# Designing a minibinder against a DUF7689 domain-containing protein

The target was a DUF7689 domain-containing protein from Flavobacteriaceae.

Target sequence: MAQKNLHNENIFKAFPLLKNDPGYRIKDDASPDYNCIAWAANKSDLWYQPLPEDNRPVIRLDGVVFDWPFGLPFSSDPKVLIKLFEFLNYTCCQDPIYEEGYKKVALYQKNNEFTHAARQLTYKNDKGIWSSKLGEGPLITHTDPYLIEGIAYGQVYQIMKKSML

Starting binder sequence: MVFYDVFESDEALARPVALLIASSAEQTDDEEKLKRFAKAYLKMYGLDEIVDFDEVWKALMKFKETGSEDALQELIKLLLKYYEKSKQ

All structures and binding effects described here were predicted by computation, and none was measured at the bench.

1. The first candidate combined A22->R and S23->A in helix 1 of the binder. A22 only grazed target L61, while S23 lay against target R60 and hydrogen-bonded to the backbone of L61. Predicted affinity for the target was reduced, and the starting sequence remained the working design. The new arginine rested on L61 and the alanine still met R60, but the hydrogen bond was gone. Removing the hydroxyl was a plausible cause, although the two substitutions were not tested separately.

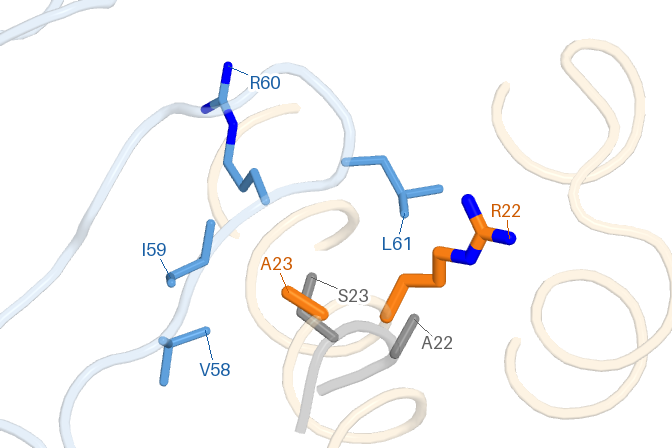
Binder substitutions A22->R and S23->A beside target V58, I59, R60 and L61, with old side chains in gray, new ones in orange and target residues in blue. Only one of the repeated predictions is pictured each time, with dashes for its possible hydrogen bonds; some don't hold up in repeat predictions, and the text doesn't count them.

2. In helix 2, Y41->K replaced a tyrosine that sat against target L51 and P52 and hydrogen-bonded to target N55. For binding to the target, the substitution was predicted to be of little consequence, and it was not kept. The lysine preserved the bond to N55 and leaned on target V58 instead of L51 and P52. Its long aliphatic stem and polar tip may have stood in for the ring and hydroxyl well enough to break even.

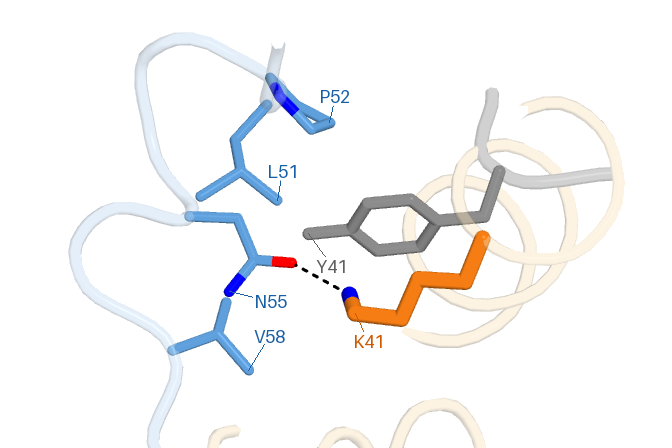
Binder Y41->K with target L51, P52, N55 and V58.

3. K85->E reversed a charge in helix 4, at a position with no persistent contact with the target. Against the working design, the computed outcome was flat for binding, so K85 stayed. The glutamate found no lasting partner either, as one would expect of a residue away from the interface.

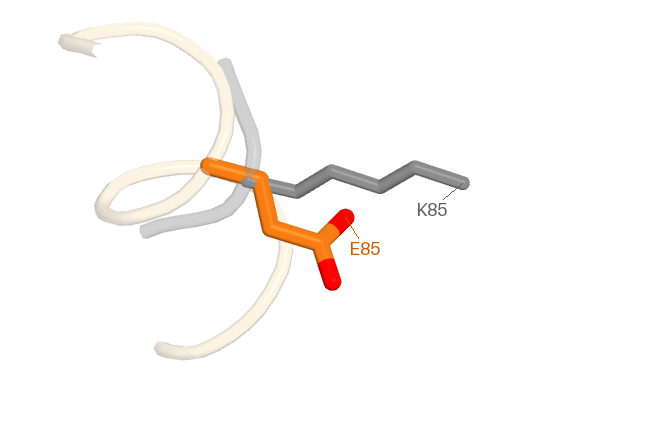
Binder K85->E, with no target residue near enough to be drawn.

4. S23->T added a methyl group to the helix 1 serine that touched target R60 and bonded to the backbone of target L61. Modelled affinity improved, and this candidate became the working design. Threonine kept both interactions. Elsewhere, binder P16 reached target E136, binder L19 reached target D62, and binder Q27 bonded to target N55, while the binder's N-terminal loop gave up some packing. A branched side chain has fewer comfortable orientations than serine, so it may have held the hydroxyl more steadily toward the target backbone.

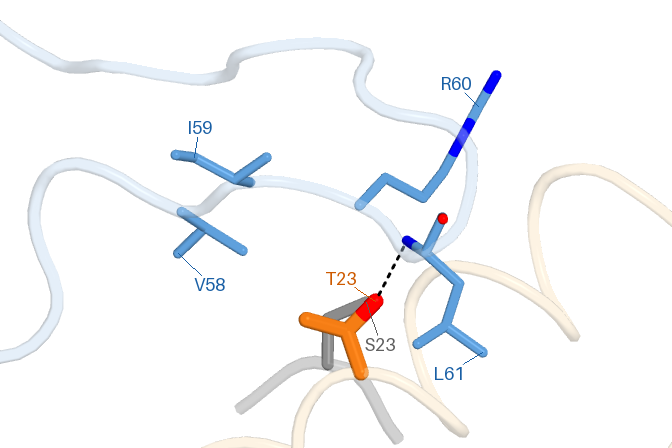
Binder S23->T beside target V58, I59, R60 and L61.

5. A turn earlier in the same helix, L19->E put an acid in place of a leucine that lay across target R60, L61 and D62. For predicted binding, the substitution was very harmful, and it was discarded. The glutamate did form a salt bridge with R60, but it no longer touched L61 or D62, and binder L20 lost its own contact with R60. The ion pair probably could not repay the lost nonpolar packing and the cost of stripping water from a carboxylate, particularly with the acidic D62 nearby.

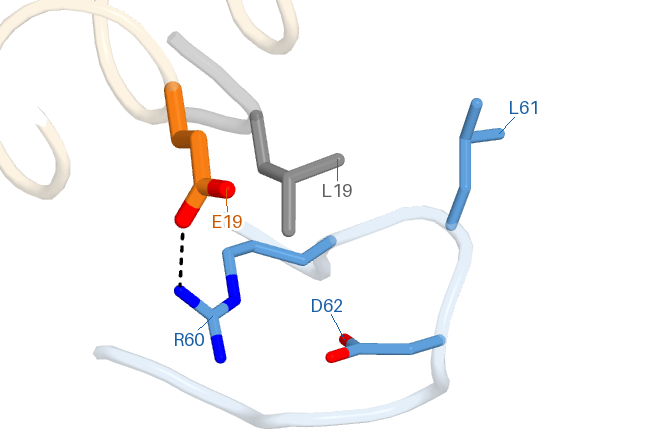
Binder L19->E with target R60, L61 and D62.

6. A12->S and P16->Q came together in the early part of helix 1. A12 had no regular partner on the target, and P16 rested against target E136. Compared with the working design, the computed result was positive for binding, and both substitutions were carried forward. S12 now hydrogen-bonded to E136, Q16 kept the packing against it, and binder E8 gained a bond to its backbone. Better polar pairing around E136 seemed to outweigh the like charges brought together, binder E8 near E136 and binder R15 near target R60. Removing a proline may also have steadied the helix, but neither substitution could be credited alone.

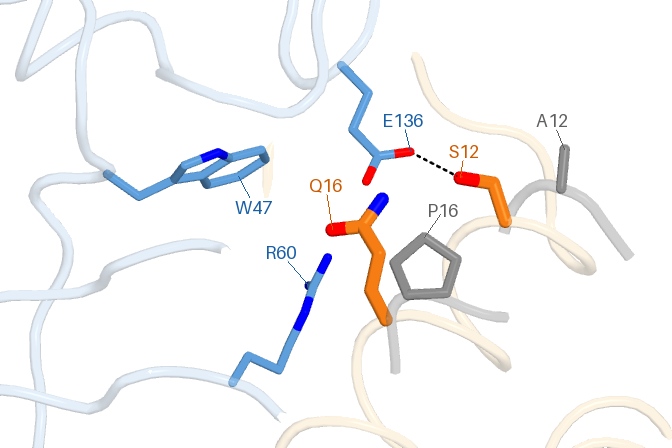
Binder A12->S and P16->Q with target W47, R60 and E136.

7. This candidate paired M1->Y, at the tip of the N-terminal loop, with L20->Q in helix 1. M1 brushed target S76 and E113, whereas L20 was seated on target R60 and F66. Predicted affinity fell after the pair of substitutions, and neither was retained. The tyrosine made no stable contact, the glutamine kept the leucine's neighbours, and binder Y41 came off target P52. A polar amide was probably a poorer match than leucine for the F66 ring, though the change at position 1 may have shared the blame.

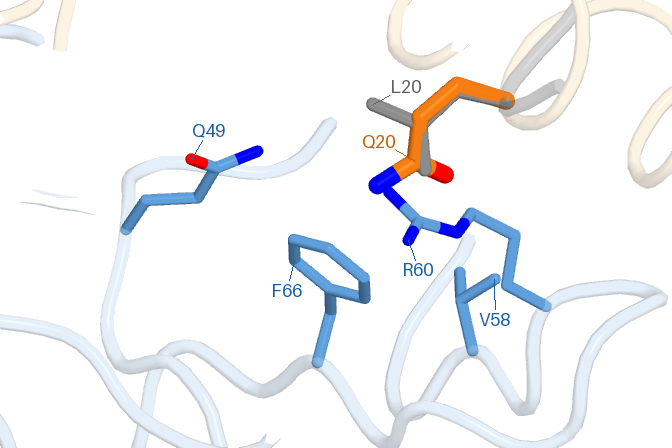
Binder L20->Q among target Q49, V58, R60 and F66.

8. T23->S restored the original residue where threonine had been touching target R60 and bonding to the backbone of target L61. For binding, the reversion was predicted to be harmful, and T23 stayed. The serine lay against R60 and L61, but its hydrogen bond moved to the backbone of target I59. Threonine had now been preferred in two sequence backgrounds, consistent with the idea that its methyl group helped to position the hydroxyl.

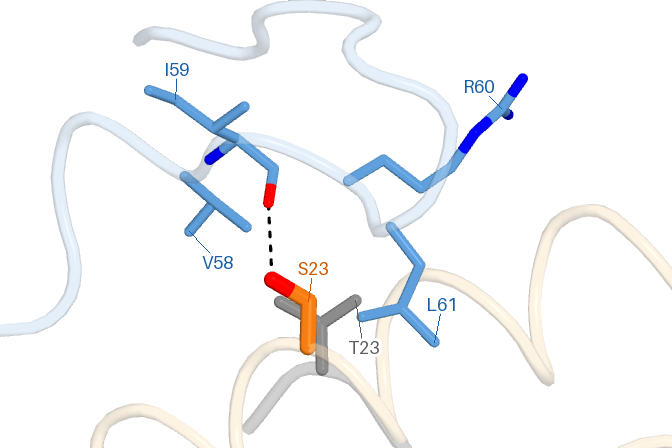
Binder T23->S beside target V58, I59, R60 and L61.

9. L19->Y placed an aromatic ring in helix 1, where the leucine was then contacting target R60 and L61. Relative to the working design, the computed outcome was strongly negative for binding, and leucine was kept. The tyrosine met R60 and target D62 but not L61, and binder R15 lost its salt bridge to D62. The ring may have crowded that neighbouring pair apart. Taken with the glutamate result, this suggested a site suited to a nonpolar side chain of moderate size.

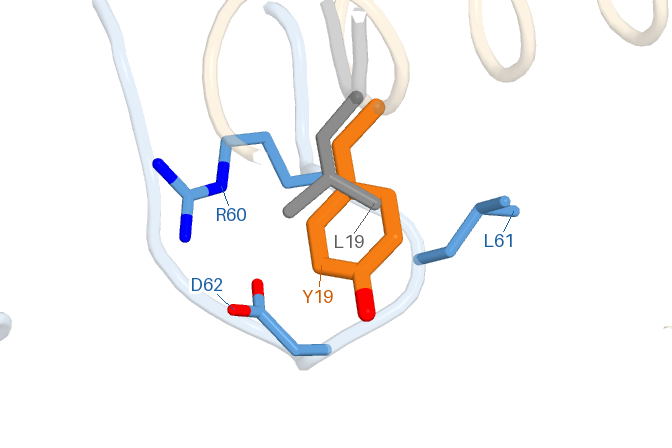
Binder L19->Y with target R60, L61 and D62.

10. In the N-terminal loop, V2->K replaced a valine that made only glancing contact with target F114. Affinity for the target was predicted to improve, and the lysine joined the working design. The backbone of K2 hydrogen-bonded to target S76 and E113. On either side of it, binder M1 settled onto target F74 and S75, and binder F3 reached target I37. Although a lysine near a glutamate brings a salt bridge to mind, the modelled bonds came from its main chain. The gain therefore probably reflected better seating of the loop, perhaps because an unbranched, water-compatible side chain allowed a more suitable backbone conformation.

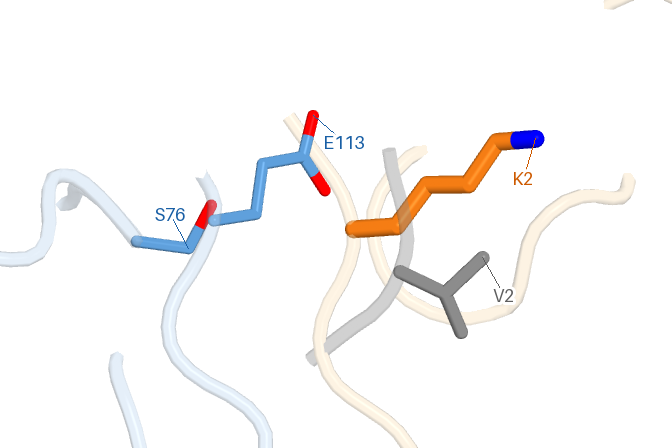
Binder V2->K with target S76 and E113.

11. A40->I enlarged a helix 2 residue whose methyl group rested on target F74. For modelled binding, the substitution was detrimental, and it was dropped. Isoleucine touched target P52 as well as F74, but binder K2 lost its backbone bond to target S76, and binder F3 came away from target I37 and T115. The extra bulk appeared to buy local contact at the expense of the loop's fit.

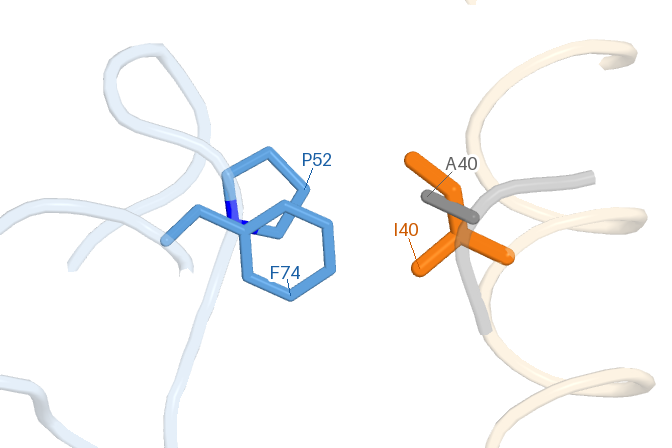
Binder A40->I beside target P52 and F74.

12. E8->L removed a charge from the N-terminal loop. The glutamate had lain along target G135 and E136, bonding to the backbone of E136 while sitting close to its negative charge. Set against the working design, the computed effect on binding was severely negative, so E8 remained. Leucine still touched E136, but the backbone bond and the G135 contact disappeared. Binder D5 also lost its hold on target Y153, and binder K2 its bond to target S76. The glutamate likely anchored the loop, a role worth much more than relief from charge repulsion.

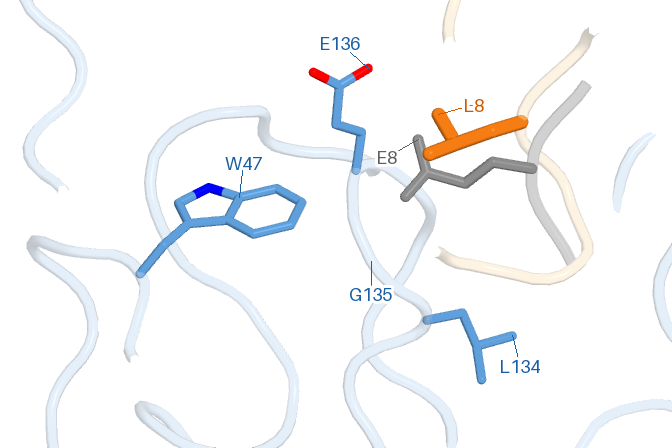
Binder E8->L with target W47, L134, G135 and E136.

13. V6->P in the loop was combined with F37->W in helix 2. V6 had contacted target A152, and F37 had covered target P52, D54 and N55. Computed affinity was lower after these substitutions, and the working design stood. Tryptophan kept the phenylalanine's contacts and added a hydrogen bond to D54. The proline lay against target L134, however, and binder K2 lost its backbone bonds to target S76 and E113, while binder D5 lost its bond to the backbone of target G135. The disturbed loop looked the likelier cause, though this candidate alone could not establish that.

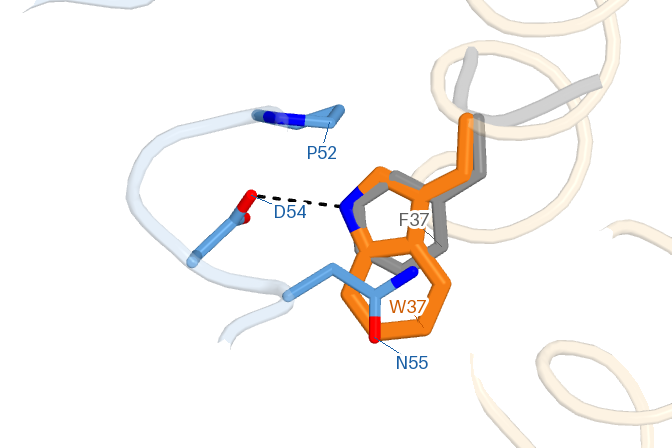
Binder F37->W against target P52, D54 and N55.

14. V6->P was next paired with Q27->R in helix 1. The valine had been resting on target A152, and the glutamine only skimmed target I59. For binding to the target, the combination was predicted to be harmful, and it was set aside. The arginine lay against I59 and bonded to its backbone, while the proline again moved to target L134 and binder K2 again lost its backbone bonds. The same disruption with a different second substitution pointed toward the proline.

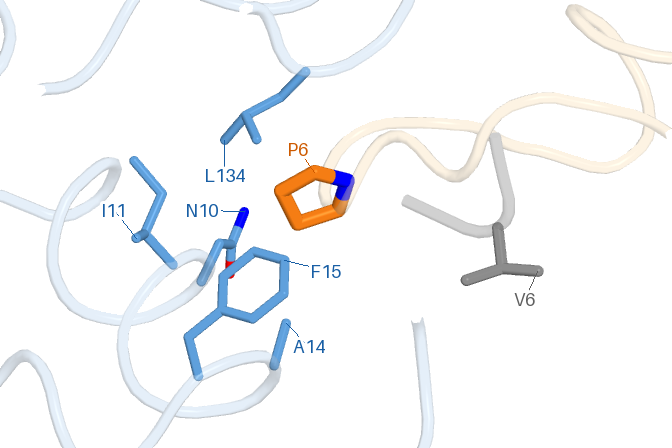
Binder V6->P with target N10, I11, A14, F15 and L134, the old binder laid onto the new pose.

15. E26->K reversed the charge of a helix 1 residue that leaned on target L61. In the computed comparison with the working design, binding was essentially flat, and E26 was left in place. Lysine made the same contact with L61. That interaction presumably used the methylene groups common to both side chains, leaving the sign of the charge unimportant.

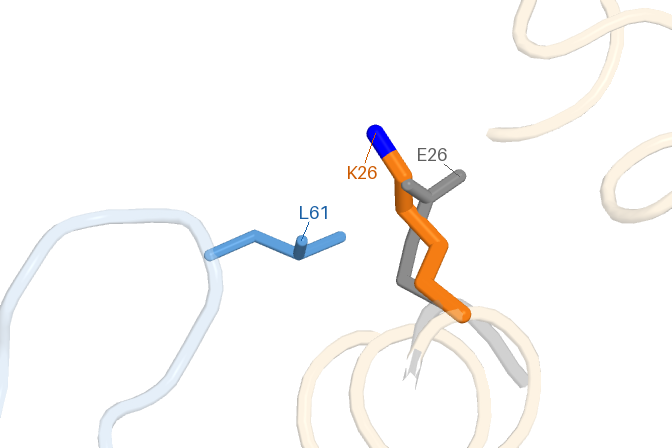
Binder E26->K beside target L61.

16. Q27->R was then made alone, at the helix 1 position that lightly touched target I59. Predicted affinity was about unchanged, and the substitution was not adopted. This time the arginine hydrogen-bonded to the backbone of target P57. Such a bond may gain little once a long, flexible side chain has been immobilised and water displaced. The result also made the arginine an unlikely source of the loss in candidate 14.

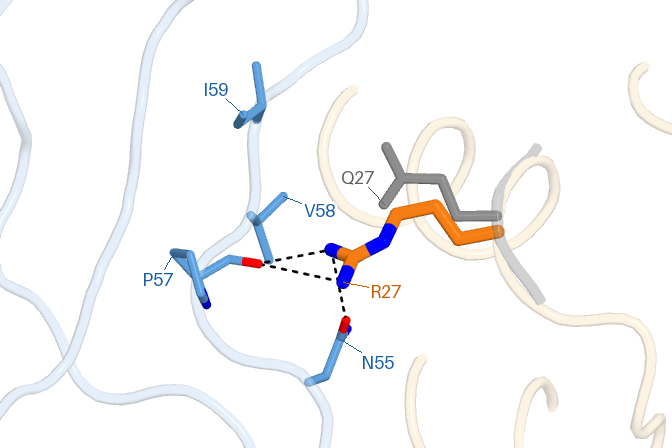
Binder Q27->R with target N55, P57, V58 and I59.

17. V6->P was also made alone, replacing the loop valine that contacted target A152. For predicted binding it was harmful, and valine stayed. As before, the proline sat on target L134 and binder K2 lost its backbone bonds to target S76 and E113. New contacts from binder F3 to target C36, and from binder Y4 to target A152 and Y153, did not compensate. Proline restricts the backbone and lacks an amide hydrogen, so it probably forced the loop onto a different path. That would be enough to account for candidates 13 and 14, leaving the effect of F37->W by itself unknown.

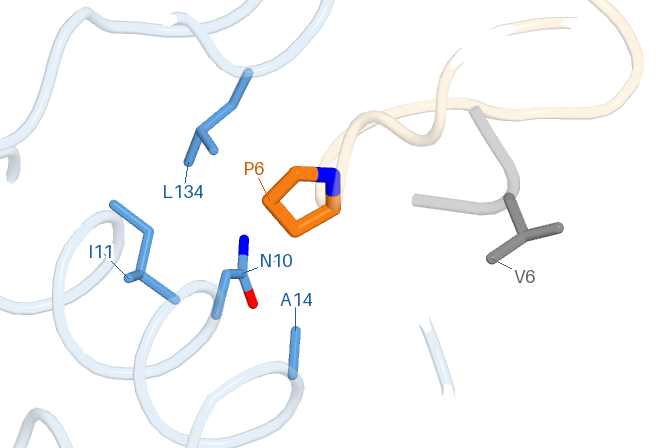
Binder V6->P with target N10, I11, A14 and L134, the old binder superposed on the new pose.

18. A40->G removed the helix 2 methyl group that sat on target F74. Versus the working design, the computed outcome was negative for binding, and alanine was retained. Glycine scarcely reached F74. In the binder's loop, K2 lost its bond to target S76, F3 left target I37, and E8 left target G135. Glycine may have both opened a gap and loosened the helix. Since isoleucine had also fared worse, alanine seemed to be about the size this spot could use.

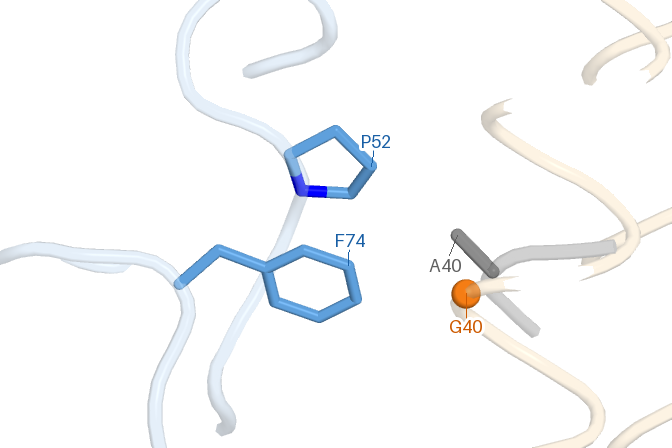
Binder A40->G beside target P52 and F74.

The best design overall was candidate 10, which carried V2->K, A12->S, P16->Q and S23->T. It was predicted to bind far better than the starting design, and its interface was modelled with confidence.

Final binder sequence: MKFYDVFESDESLARQVALLIATSAEQTDDEEKLKRFAKAYLKMYGLDEIVDFDEVWKALMKFKETGSEDALQELIKLLLKYYEKSKQ

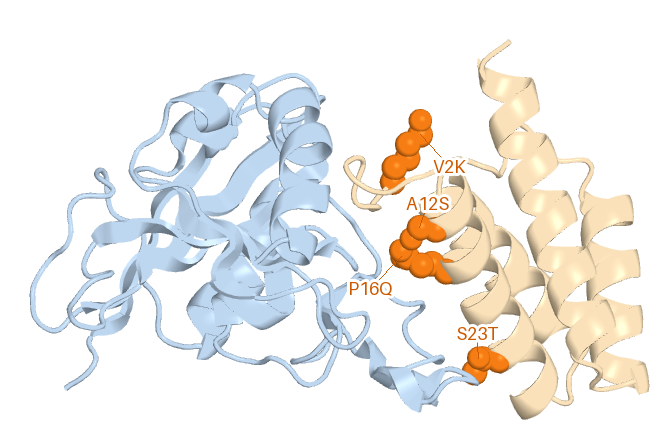
The whole final complex, with the target in pale blue, the binder in pale orange and the side chains that differ from the start as orange spheres.

The predictions favored a binder that held this target with a well-seated N-terminal loop and two helices. In the loop, they favored lysine over valine at position 2, with its backbone bonded to target S76 and E113, and a glutamate at position 8 to bond to the backbone of target E136. Binder F3 and F7 supplied aromatic packing and D5 bonded to target G135 and Y153, although these positions were never varied.

In helix 1, the predictions favored the polar pair S12 and Q16 facing target E136, leucine at 19 and probably at 20 against target R60, and threonine at 23 to bond to the backbone of target L61. In helix 2, they favored alanine at 40 against target F74. Around it, binder F37, Y41 and M44 covered the surface near target P50 and P52, and binder R36 formed a salt bridge with target D54. The substitutions tried singly at binder positions 26, 27, 41 and 85 made little predicted difference.

The predictions argued most strongly against glutamate or tyrosine at binder position 19 and leucine at 8, and also against proline at 6, serine at 23, and isoleucine or glycine at 40. They repeatedly favored preserving the loop's backbone hydrogen bonds over gaining a new contact at their expense.